User: Which surface of large ribosomal subunit protein bL19, from Rickettsia rickettsii, does this antibody Fv cover?

Target: MNIIDRFEQENISKRTANKKIPDFEAGDTVKVTVKIVDRSIEKDGKEKLTERFQAYEGVVIAKRNRGITSSFLVRKISHGEGVERRFMTYSPIVHSIDVVKYGVVRRAKLYYLRNRSGKSARIKERHIPIAKTKAAKA

Starting design: VH: QVQLVQSGAEVKKPGASVKVSCKASGYTFRSGFMHWVRQAPGQGLEWMGYILLAFGFIKYNEKFKGKATMTSDTSASTAYMELSSLRSDDTAVYYCARTSSSSPFSMAYWGQGTTVTVSS VL: DIVMTQSPSTLSASVGDRVTITCKASQSIFDFLAWYQQKPGKAPKLLISDAKTLQSGVPSRFSGSGSGTEFTLTISSLQPDDFATYFCQQHFDFPLTFGQGTKLEIK

This is the structural model for those sequences.
């Protein structure tokens, strides 16, 4: 194991201990904010690191819970053929994960809990995606 | 317990099409991925694509895009794969396969396979 | 596409032997690797998922190891039922890809 690998593993362990991961599951829509680090060489020969953030939003179609190697697969919300991207949950490039919308199963569960408290459901019911309808009929 | 039963062997002429079915039994038909994998005679395994049953999301291996069409019928607990414009090099055994809950792309359950023979 | 390369292509062994089959990925796939056993005329059977996780009903003489780009399947004491073709498969990125197979033959 080289020095870079050891450093990365130590950072992952620290991020695992303190990283706030929302409660999400397959079927939910998430927004993943990814940290991108650009490397360039300045005129003086010194390395410059520039950070920027990019959002990736879509439906979680698979989730693997496996400690520091936990991962999830997101299919982008778009028409036509899907674009999928795997994220390692505890990777430093995953800056944040935000649940944008609960899936059908989770919304039904939340609706049930609200009805037990006597409140009317405020959770918008999820409509079947057009992509699902096309696949089922093709 | 998941069981996958595929339609029987088919013999076709070049230019024809064939529709292979994969009937699932068990609790989890709508939840999870149905994969299709082919195996030409004496050859290895090739992943053809998946259909994610709950959402109807489909992903094709680019190699089979335009050749294969995957569909499903949830009321019949059946997935389908249609192969069009058959050629002799489409001769293969075609498998449907499903994952376990703990590893979504490791194929824990397989159909018995459907042999498609394309000959003039 | 991630290329999975198995070695050897054919392996001759006797009952009781310890055998090792190697699978190399063209890029890191972490531990996203599965091993399958296939007998003639039968569908593949999943032996090991996620590089090392033995599937239910698979004999303990089977084990997997490795991460990153190099993986091994080991059979500690070969039994008559183990003569088959073995495939590795990566499930890290699409398209999912299999190794070309290793045929394990009786010596």
């Amino acid at each position: 194991m080289n020095i870079i690998d050891r450093f990365e593993q130590e950072n992952i362990s620290k991020r695992t201990a303190n990283k706030k991961i929302p409660d999400f599951e397959a079927g939910d829509t998430v927004k993943v904010t990814v940290k991108i680090v650009d490397r360039s060489i300045e005129k003086d020969g010194k390395e410059k690191l520039t950070e920027r953030f990019q959002a990736y939003e879509g439906v979680v179609i698979a989730k693997r819970n496996r400690g520091i190697t936990s991962s999830f697969l997101v299919r982008k919300i778009s028409h036509g053929e899907g674009v999928e991207r795997r994220f390692m949950t505890y990777s430093p490039i995953v800056h944040s994960i935000d649940v944008v919308k609960y899936g059908v199963v989770r919304r039904a569960k939340l609706y049930y809990l609200r009805n037990r408290s006597g409140k009317s459901a405020r959770i918008k019911e999820r409509h079947i995606p057009i992509a699902k309808t096309k696949a089922a009929k093709a | 317990q998941v069981q996958l039963v595929q339609s029987g062997a088919e013999v076709k002429k070049p230019g024809a099409s064939v529709k292979v079915s994969c009937k699932a039994s068990g609790y989890t038909f709508r939840s999870g991925f149905m994969h299709w994998v082919r195996q030409a005679p004496g050859q290895g395994l090739e992943w053809m694509g998946y259909i994610l049953l709950a959402f109807g999301f489909i992903k094709y291996n680019e190699k089979f895009k335009g050749k294969a069409t995957m569909t499903s019928d949830t009321s019949a607990s059946t997935a389908y794969m249609e192969l069009s414009s058959l050629r002799s090099d489409d001769t293969a055994v075609y498998y449907c396969a499903r994952t376990s809950s703990s590893s979504p792309f490791s194929m824990a359950y397989w159909g018995q396979g459907t042999t498609v023979t394309v000959s003039s | 596409d991630i290329v999975m390369t198995q070695s050897p292509s054919t392996l001759s062994a006797s009952v009781g032997d310890r055998v090792t089959i190697t699978c190399k990925a063209s890029q890191s796939i972490f531990d996203f690797l599965a091993w399958y056993q296939q007998k003639p005329g039968k569908a593949p059977k999943l032996l090991i998922s996620d590089a090392k996780t033995l599937q239910s009903g698979v004999p303990s003489r089977f084990s997997g190891s490795g991460s990153g780009t190099e993986f091994t399947l080991t059979i500690s004491s070969l039994q008559p039922d183990d003569f088959a073709t073995y495939f590795c498969q990566q499930h890290f990125d699409f398209p999912l890809t299999f190794g070309q197979g290793t045929k394990l033959e009786i010596k």

Reply: It covers a face of beta strands and adjoining loops, where hydrophobic V59, I61, L73 and M88 lie among charged R64, R66, R75, E84 and R86. All structures and outcomes here are model predictions, and experiments might disagree. Binder residues carry VH or VL, and the rest are the target's, all numbered sequentially along each chain.

User: With the starting design as the reference, what does VH G56Q/F57W with VL D31N do?

Reply: VH G56 has no stable contact, VH F57 rests against V59, I61 and R75, and VL D31 forms salt bridges with R64 and R66. The variant ranks far worse. No reliable pose emerges, so strain in CDR-H2 from larger side chains is only a guess.

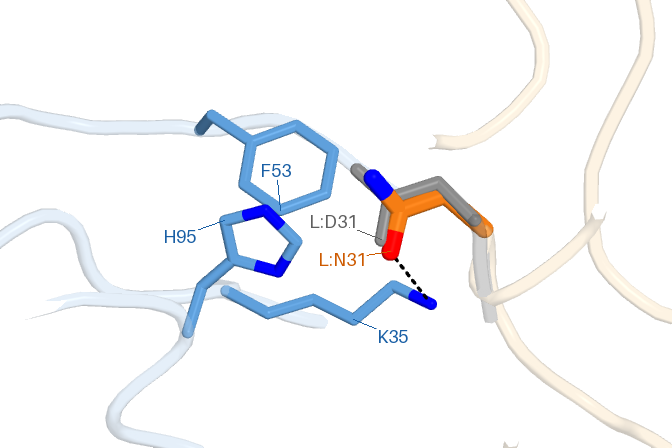
VL D31N overlaid near K35, F53 and H95, with the old side chain gray, the new one orange and target residues blue. These views use one predicted model apiece and draw its polar contacts as dashes; only those that persist from model to model count as bonds in the text.

User: What about VH A54R/S103G with VL F30Y?

Reply: None of the three steadily touches the target. The ranking is about unchanged. VH R54 hydrogen-bonds to the A26 backbone and VL Y30 meets M88, but lost packing on A62 and V59 may offset this.

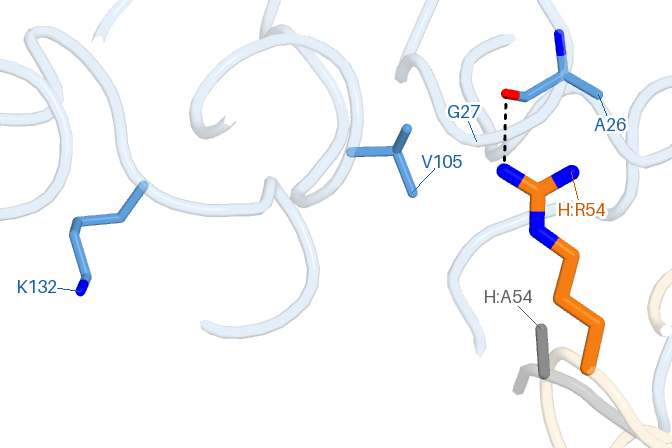
VH A54R beside A26, G27, V105 and K132.

User: And VH A54R/S103G alone?

Reply: Again starting from no stable contacts, this ranks level with the reference. The pose shifts, VH R54 bonds to A26 and VH G103 grazes A62, apparently without net benefit.

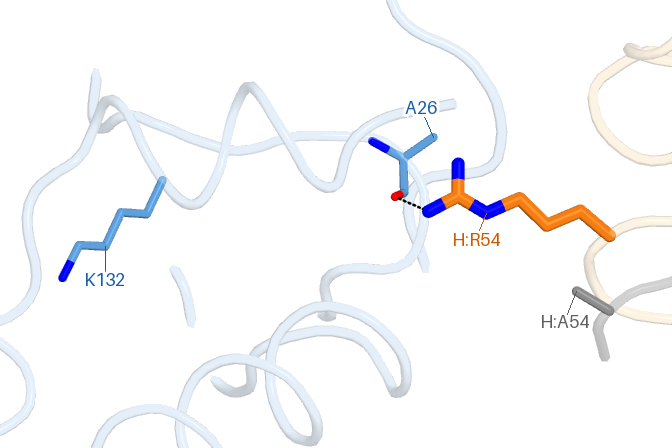
VH A54R with A26 and K132.

User: How does VH Y50N with VL D50Y/H91D/F92Q fare?

Reply: VH Y50 hydrogen-bonds to E84, VL D50 pairs with R64 and R66, and VL H91 and VL F92 make backbone hydrogen bonds to R86. The variant underperforms heavily in silico. Its placement is uncertain, but removing an acid from between two arginines plausibly contributes.

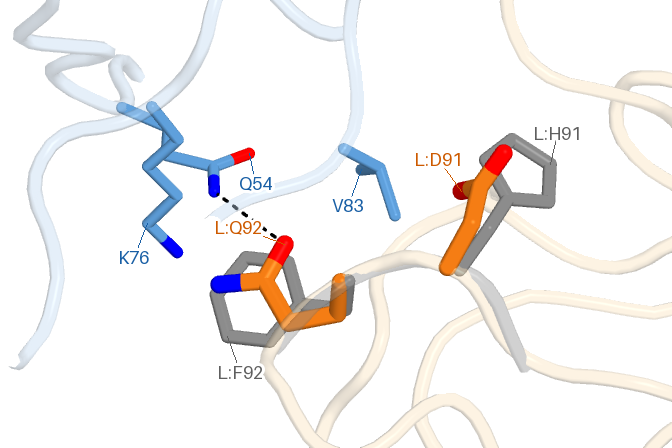
VL H91D/F92Q overlaid near Q54, K76 and V83.

User: What happens with VH F33M/Y50D/K59H?

Reply: VH F33 covers I61 and A62, while VH Y50 and VH K59 hold E84 by a hydrogen bond and a salt bridge. This ranks far worse, with no dependable pose. Adding an acid and removing a lysine near E84 could turn attraction into repulsion.

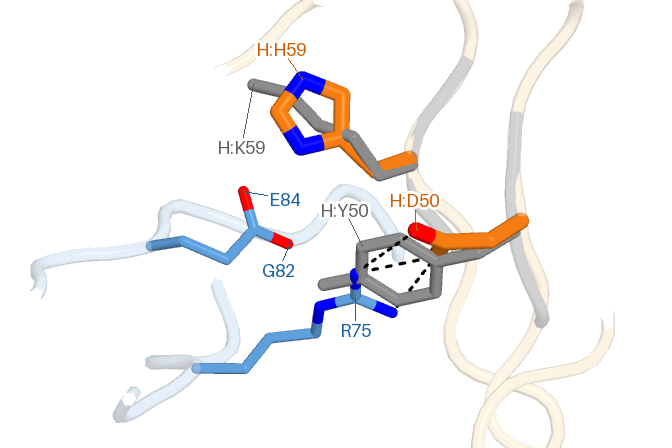
VH Y50D/K59H overlaid near R75, G82 and E84.

User: And VH F55S/P104I with VL F32L?

Reply: VH F55 lies on G27 and V59, VH P104 on A62, and VL F32 on R64, R86 and M88. The result is a much worse rank and an unresolved pose. Serine may be too small and polar for the V59 patch, though no mutation is isolated.

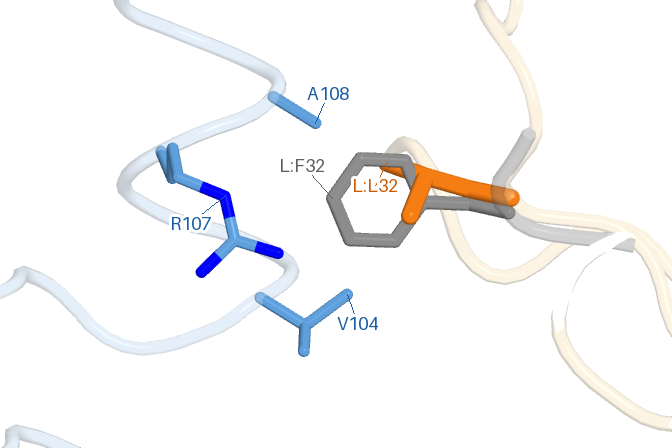
VL F32L overlaid near V104, R107 and A108.

User: What of VH A54R/S102D/S103G with VL F30Y?

Reply: All four original residues lack steady contacts. This design outperforms the reference in silico and replaces it. In a shifted pose, VH R54 bonds to the A26 backbone, VL Y30 meets M88 and VH D102 brushes K63. Only VH S102D separates this from the second round, so it makes the difference in this combination, perhaps because an acid suits the basic surroundings of K63.

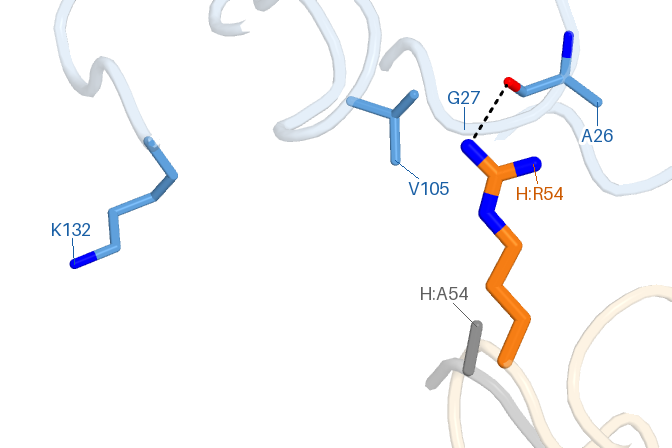
VH A54R near A26, G27, V105 and K132.

User: From there, VH K59T with VL F92R?

Reply: VH K59 forms a salt bridge with E84, and VL F92 lies against R86. The pair ranks worse. VH T59 hydrogen-bonds to R75 and E84 but offers no charge, while VL R92 keeps the backbone bond to R86 without the packing. The pose shifts and two VL salt bridges disappear, possibly because another arginine is unwelcome on this basic patch.

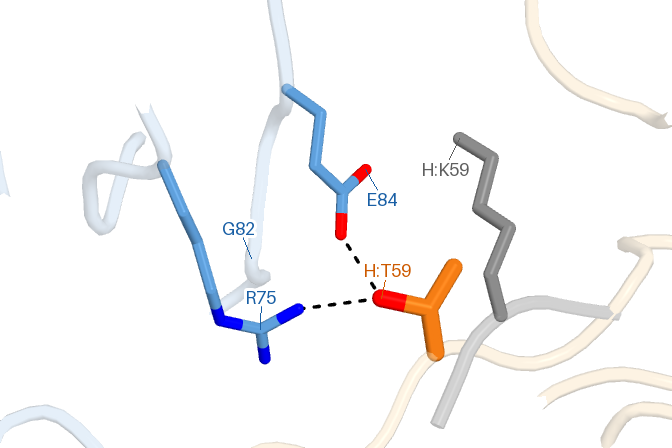
VH K59T with R75, G82 and E84.

User: How about VH F55N/K59D with VL Y30F/H91Y?

Reply: VH F55 touches G27 and I61, VH K59 pairs with E84, VL Y30 covers M88, and VL H91 bonds to R86. In silico, the set underperforms by a wide margin. Without a trustworthy pose, lost hydrophobic packing and an acid facing E84 remain only suspects.

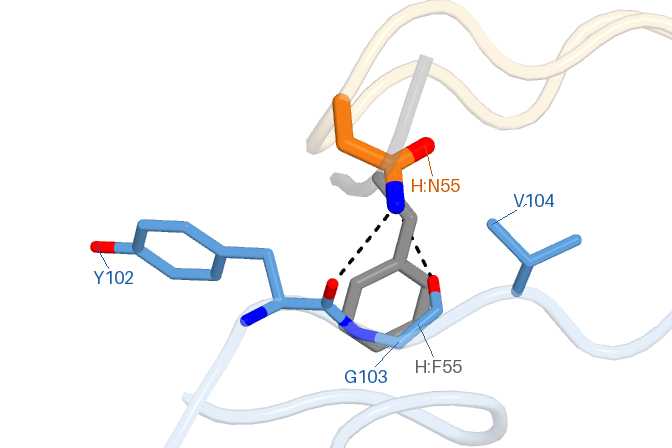
VH F55N overlaid near the target's Y102, G103 and V104.

User: And VH L53I with VL F32L/H91D/F92Y?

Reply: VH L53 has no regular partner, VL F32 spans R64, R86 and M88, and the other two bond to R86. The rank hardly moves. VH I53 grazes I130, and VL L32 keeps both arginines but loses M88. Both bonds to R86 survive, probably because backbone bonds can tolerate different side chains.

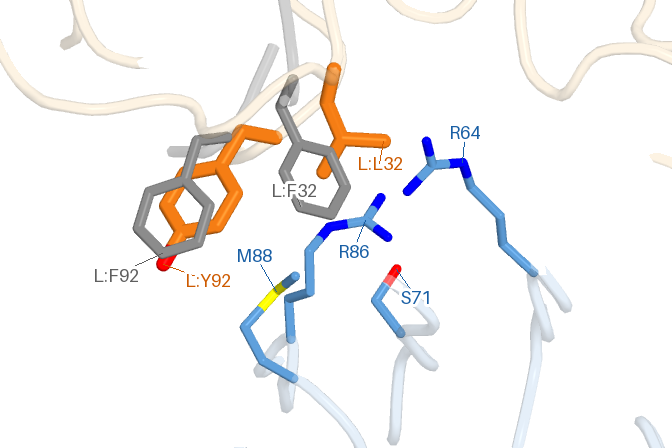
VL F32L/F92Y with R64, S71, R86 and M88.

User: What does VH Y50M/F55L/F105I with VL F94T give?

Reply: VH Y50 bonds to R75 and E84, VH F55 covers G27 and I61, VH F105 touches L73, and VL F94 meets L73 and E84. It ranks far worse and cannot be placed confidently. Removing four aromatic rings together may strip away too much packing, along with the tyrosine's hydrogen bonds.

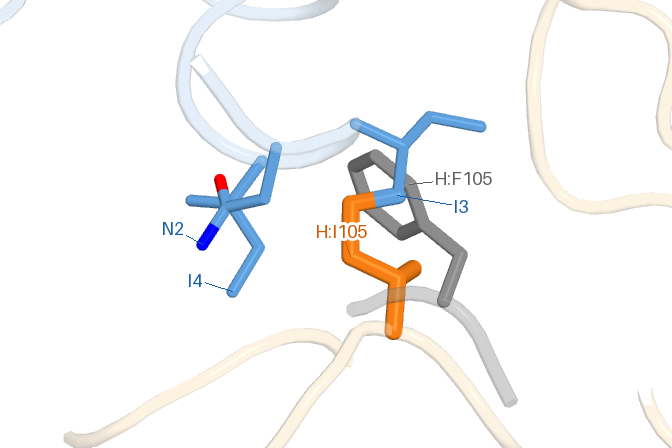
VH F105I overlaid near N2, I3 and I4.

User: And VL K52S/H91D/F92Y?

Reply: VL K52 has no stable contact, while the other two make backbone bonds to R86. Ranking slightly better, this becomes the reference. The R86 bonds persist, VL S52 hydrogen-bonds to R66, and VL D50 regains its backbone bond there. A small neutral residue probably suits R66 better than lysine, although the three mutations are not separated.

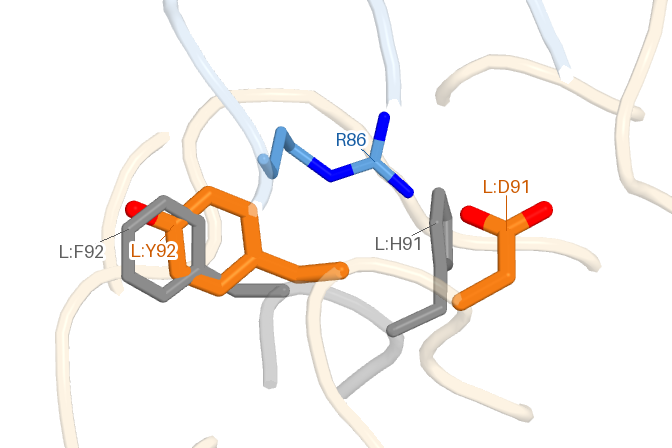
VL H91D/F92Y beside R86.

User: What comes of VH F33W/F105L?

Reply: VH F33 sits on I61 and A62, and VH F105 now on A62 and R64. The pair outperforms the reference in silico and is carried forward. VH W33 spans I61 and L73, VH L105 only skims L73 and R86, and the shifted pose gives VH D102 a backbone-to-backbone bond with K63. Enlarging one side chain while shrinking the other may let CDR-H3 settle against the strand.

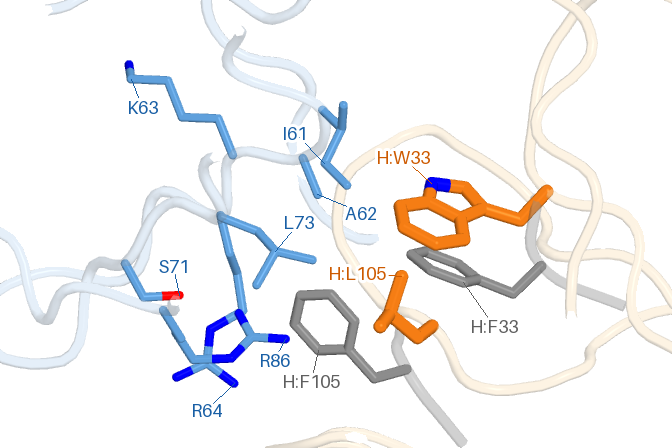
VH F33W/F105L with I61, A62, K63, R64, L73 and R86.

User: How about VH T28N with VL L96F?

Reply: Neither position steadily engages the target, and the variant ranks about the same. Both new residues also lack stable contacts, and those gained elsewhere with T69 and R64 seem to add little.

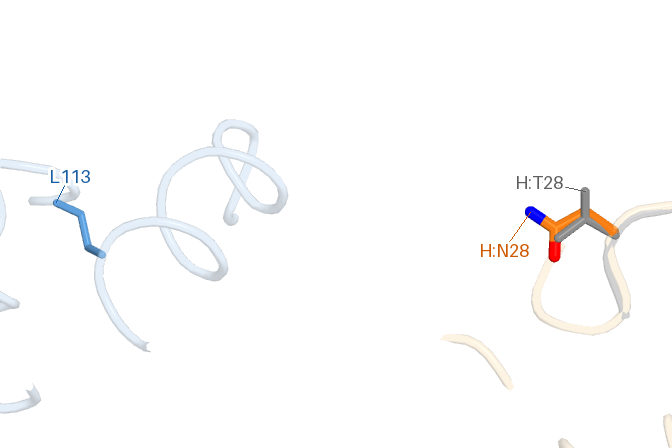
VH T28N near L113.

User: And VH T28N/F55L/P104E with VL D31N?

Reply: VH T28 and VH P104 have no steady partners here, VH F55 covers G27, V59 and I61, and VL D31 pairs with R64 and R66. The outcome is roughly a tie. The pose shifts, VH L55 keeps G27 and I61, and VL N31 loses both salt bridges. A new one from VH E104 to R66 may compensate.

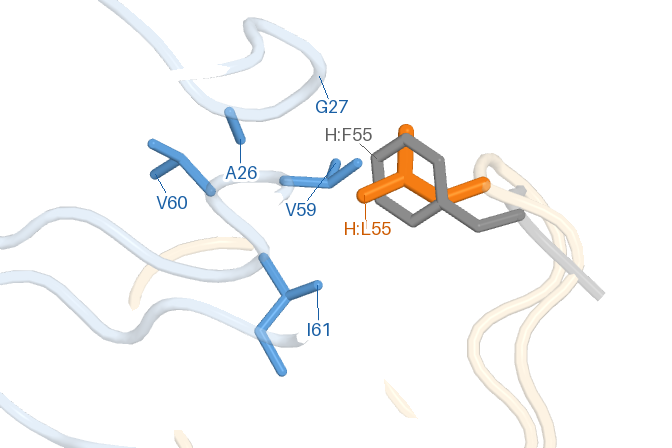
VH F55L with A26, G27, V59, V60 and I61.

User: What about VH S106A with VL D93T?

Reply: Neither has a lasting contact. The ranking holds steady, likely because the replacements make none either.

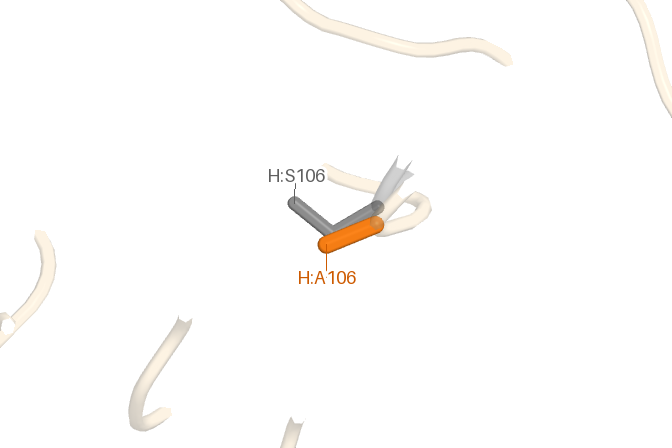
VH S106A, with no target residue close enough to draw.

User: And VH M34L/F55L/S100Y with VL Y92F?

Reply: Only VH F55, on G27, V59 and I61, and VL Y92, on R86, engage the target. This ranks on a par with the reference. VH L55 again loses V59 but keeps its other partners, and VL F92 preserves the R86 contacts, suggesting the hydroxyl is dispensable.

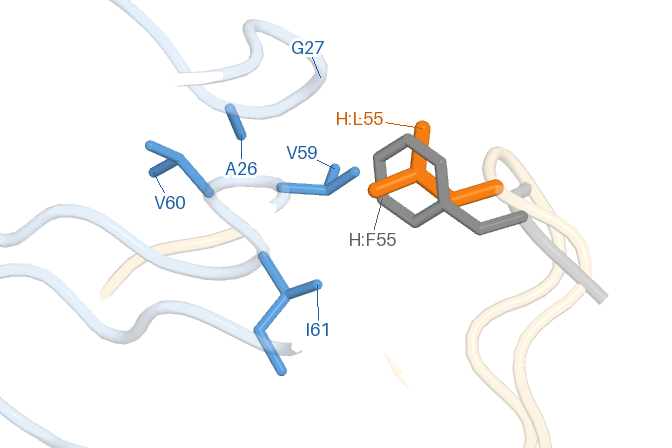
VH F55L beside G27, V59 and I61.

User: Which design is best overall, and what does this target want?

Reply: The best carries VH F33W/A54R/S102D/S103G/F105L and VL F30Y/K52S/H91D/F92Y. It ranks far better than the start, with a moderately confident predicted interface.

Final design: VH: QVQLVQSGAEVKKPGASVKVSCKASGYTFRSGWMHWVRQAPGQGLEWMGYILLRFGFIKYNEKFKGKATMTSDTSASTAYMELSSLRSDDTAVYYCARTSSDGPLSMAYWGQGTTVTVSS VL: DIVMTQSPSTLSASVGDRVTITCKASQSIYDFLAWYQQKPGKAPKLLISDASTLQSGVPSRFSGSGSGTEFTLTISSLQPDDFATYFCQQDYDFPLTFGQGTKLEIK

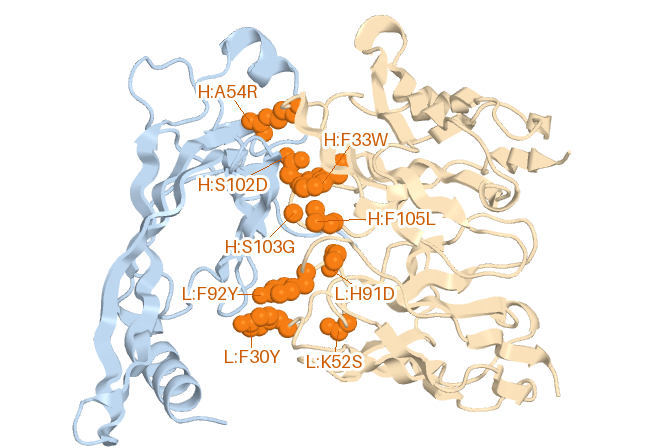
The final complex, with the target pale blue, the binder pale orange and mutated side chains as orange spheres.

The predictions favor hydrophobic cover for V59, I61 and L73, supplied by VH W33, VH L52, VH F55, VH F57 and VL F94. Leucine can serve at VH 55 in some combinations. Around E84 they favor a hydrogen-bonding tyrosine at VH 50 and a positive lysine at VH 59.

Along K63, R64 and R66, they favor acids at VH 102, VL 31 and VL 50, with a small polar residue at VL 52. R86 takes backbone bonds from VL 91 and VL 92, preferably with an aromatic ring at the latter, while VL Y30 and VL F32 cover M88.

They disfavor designs that replace VH Y50 or VH K59, make VH 55 small and polar, or put glutamine or arginine at VL 92. Those mutations always come with others, so each warning is an inference.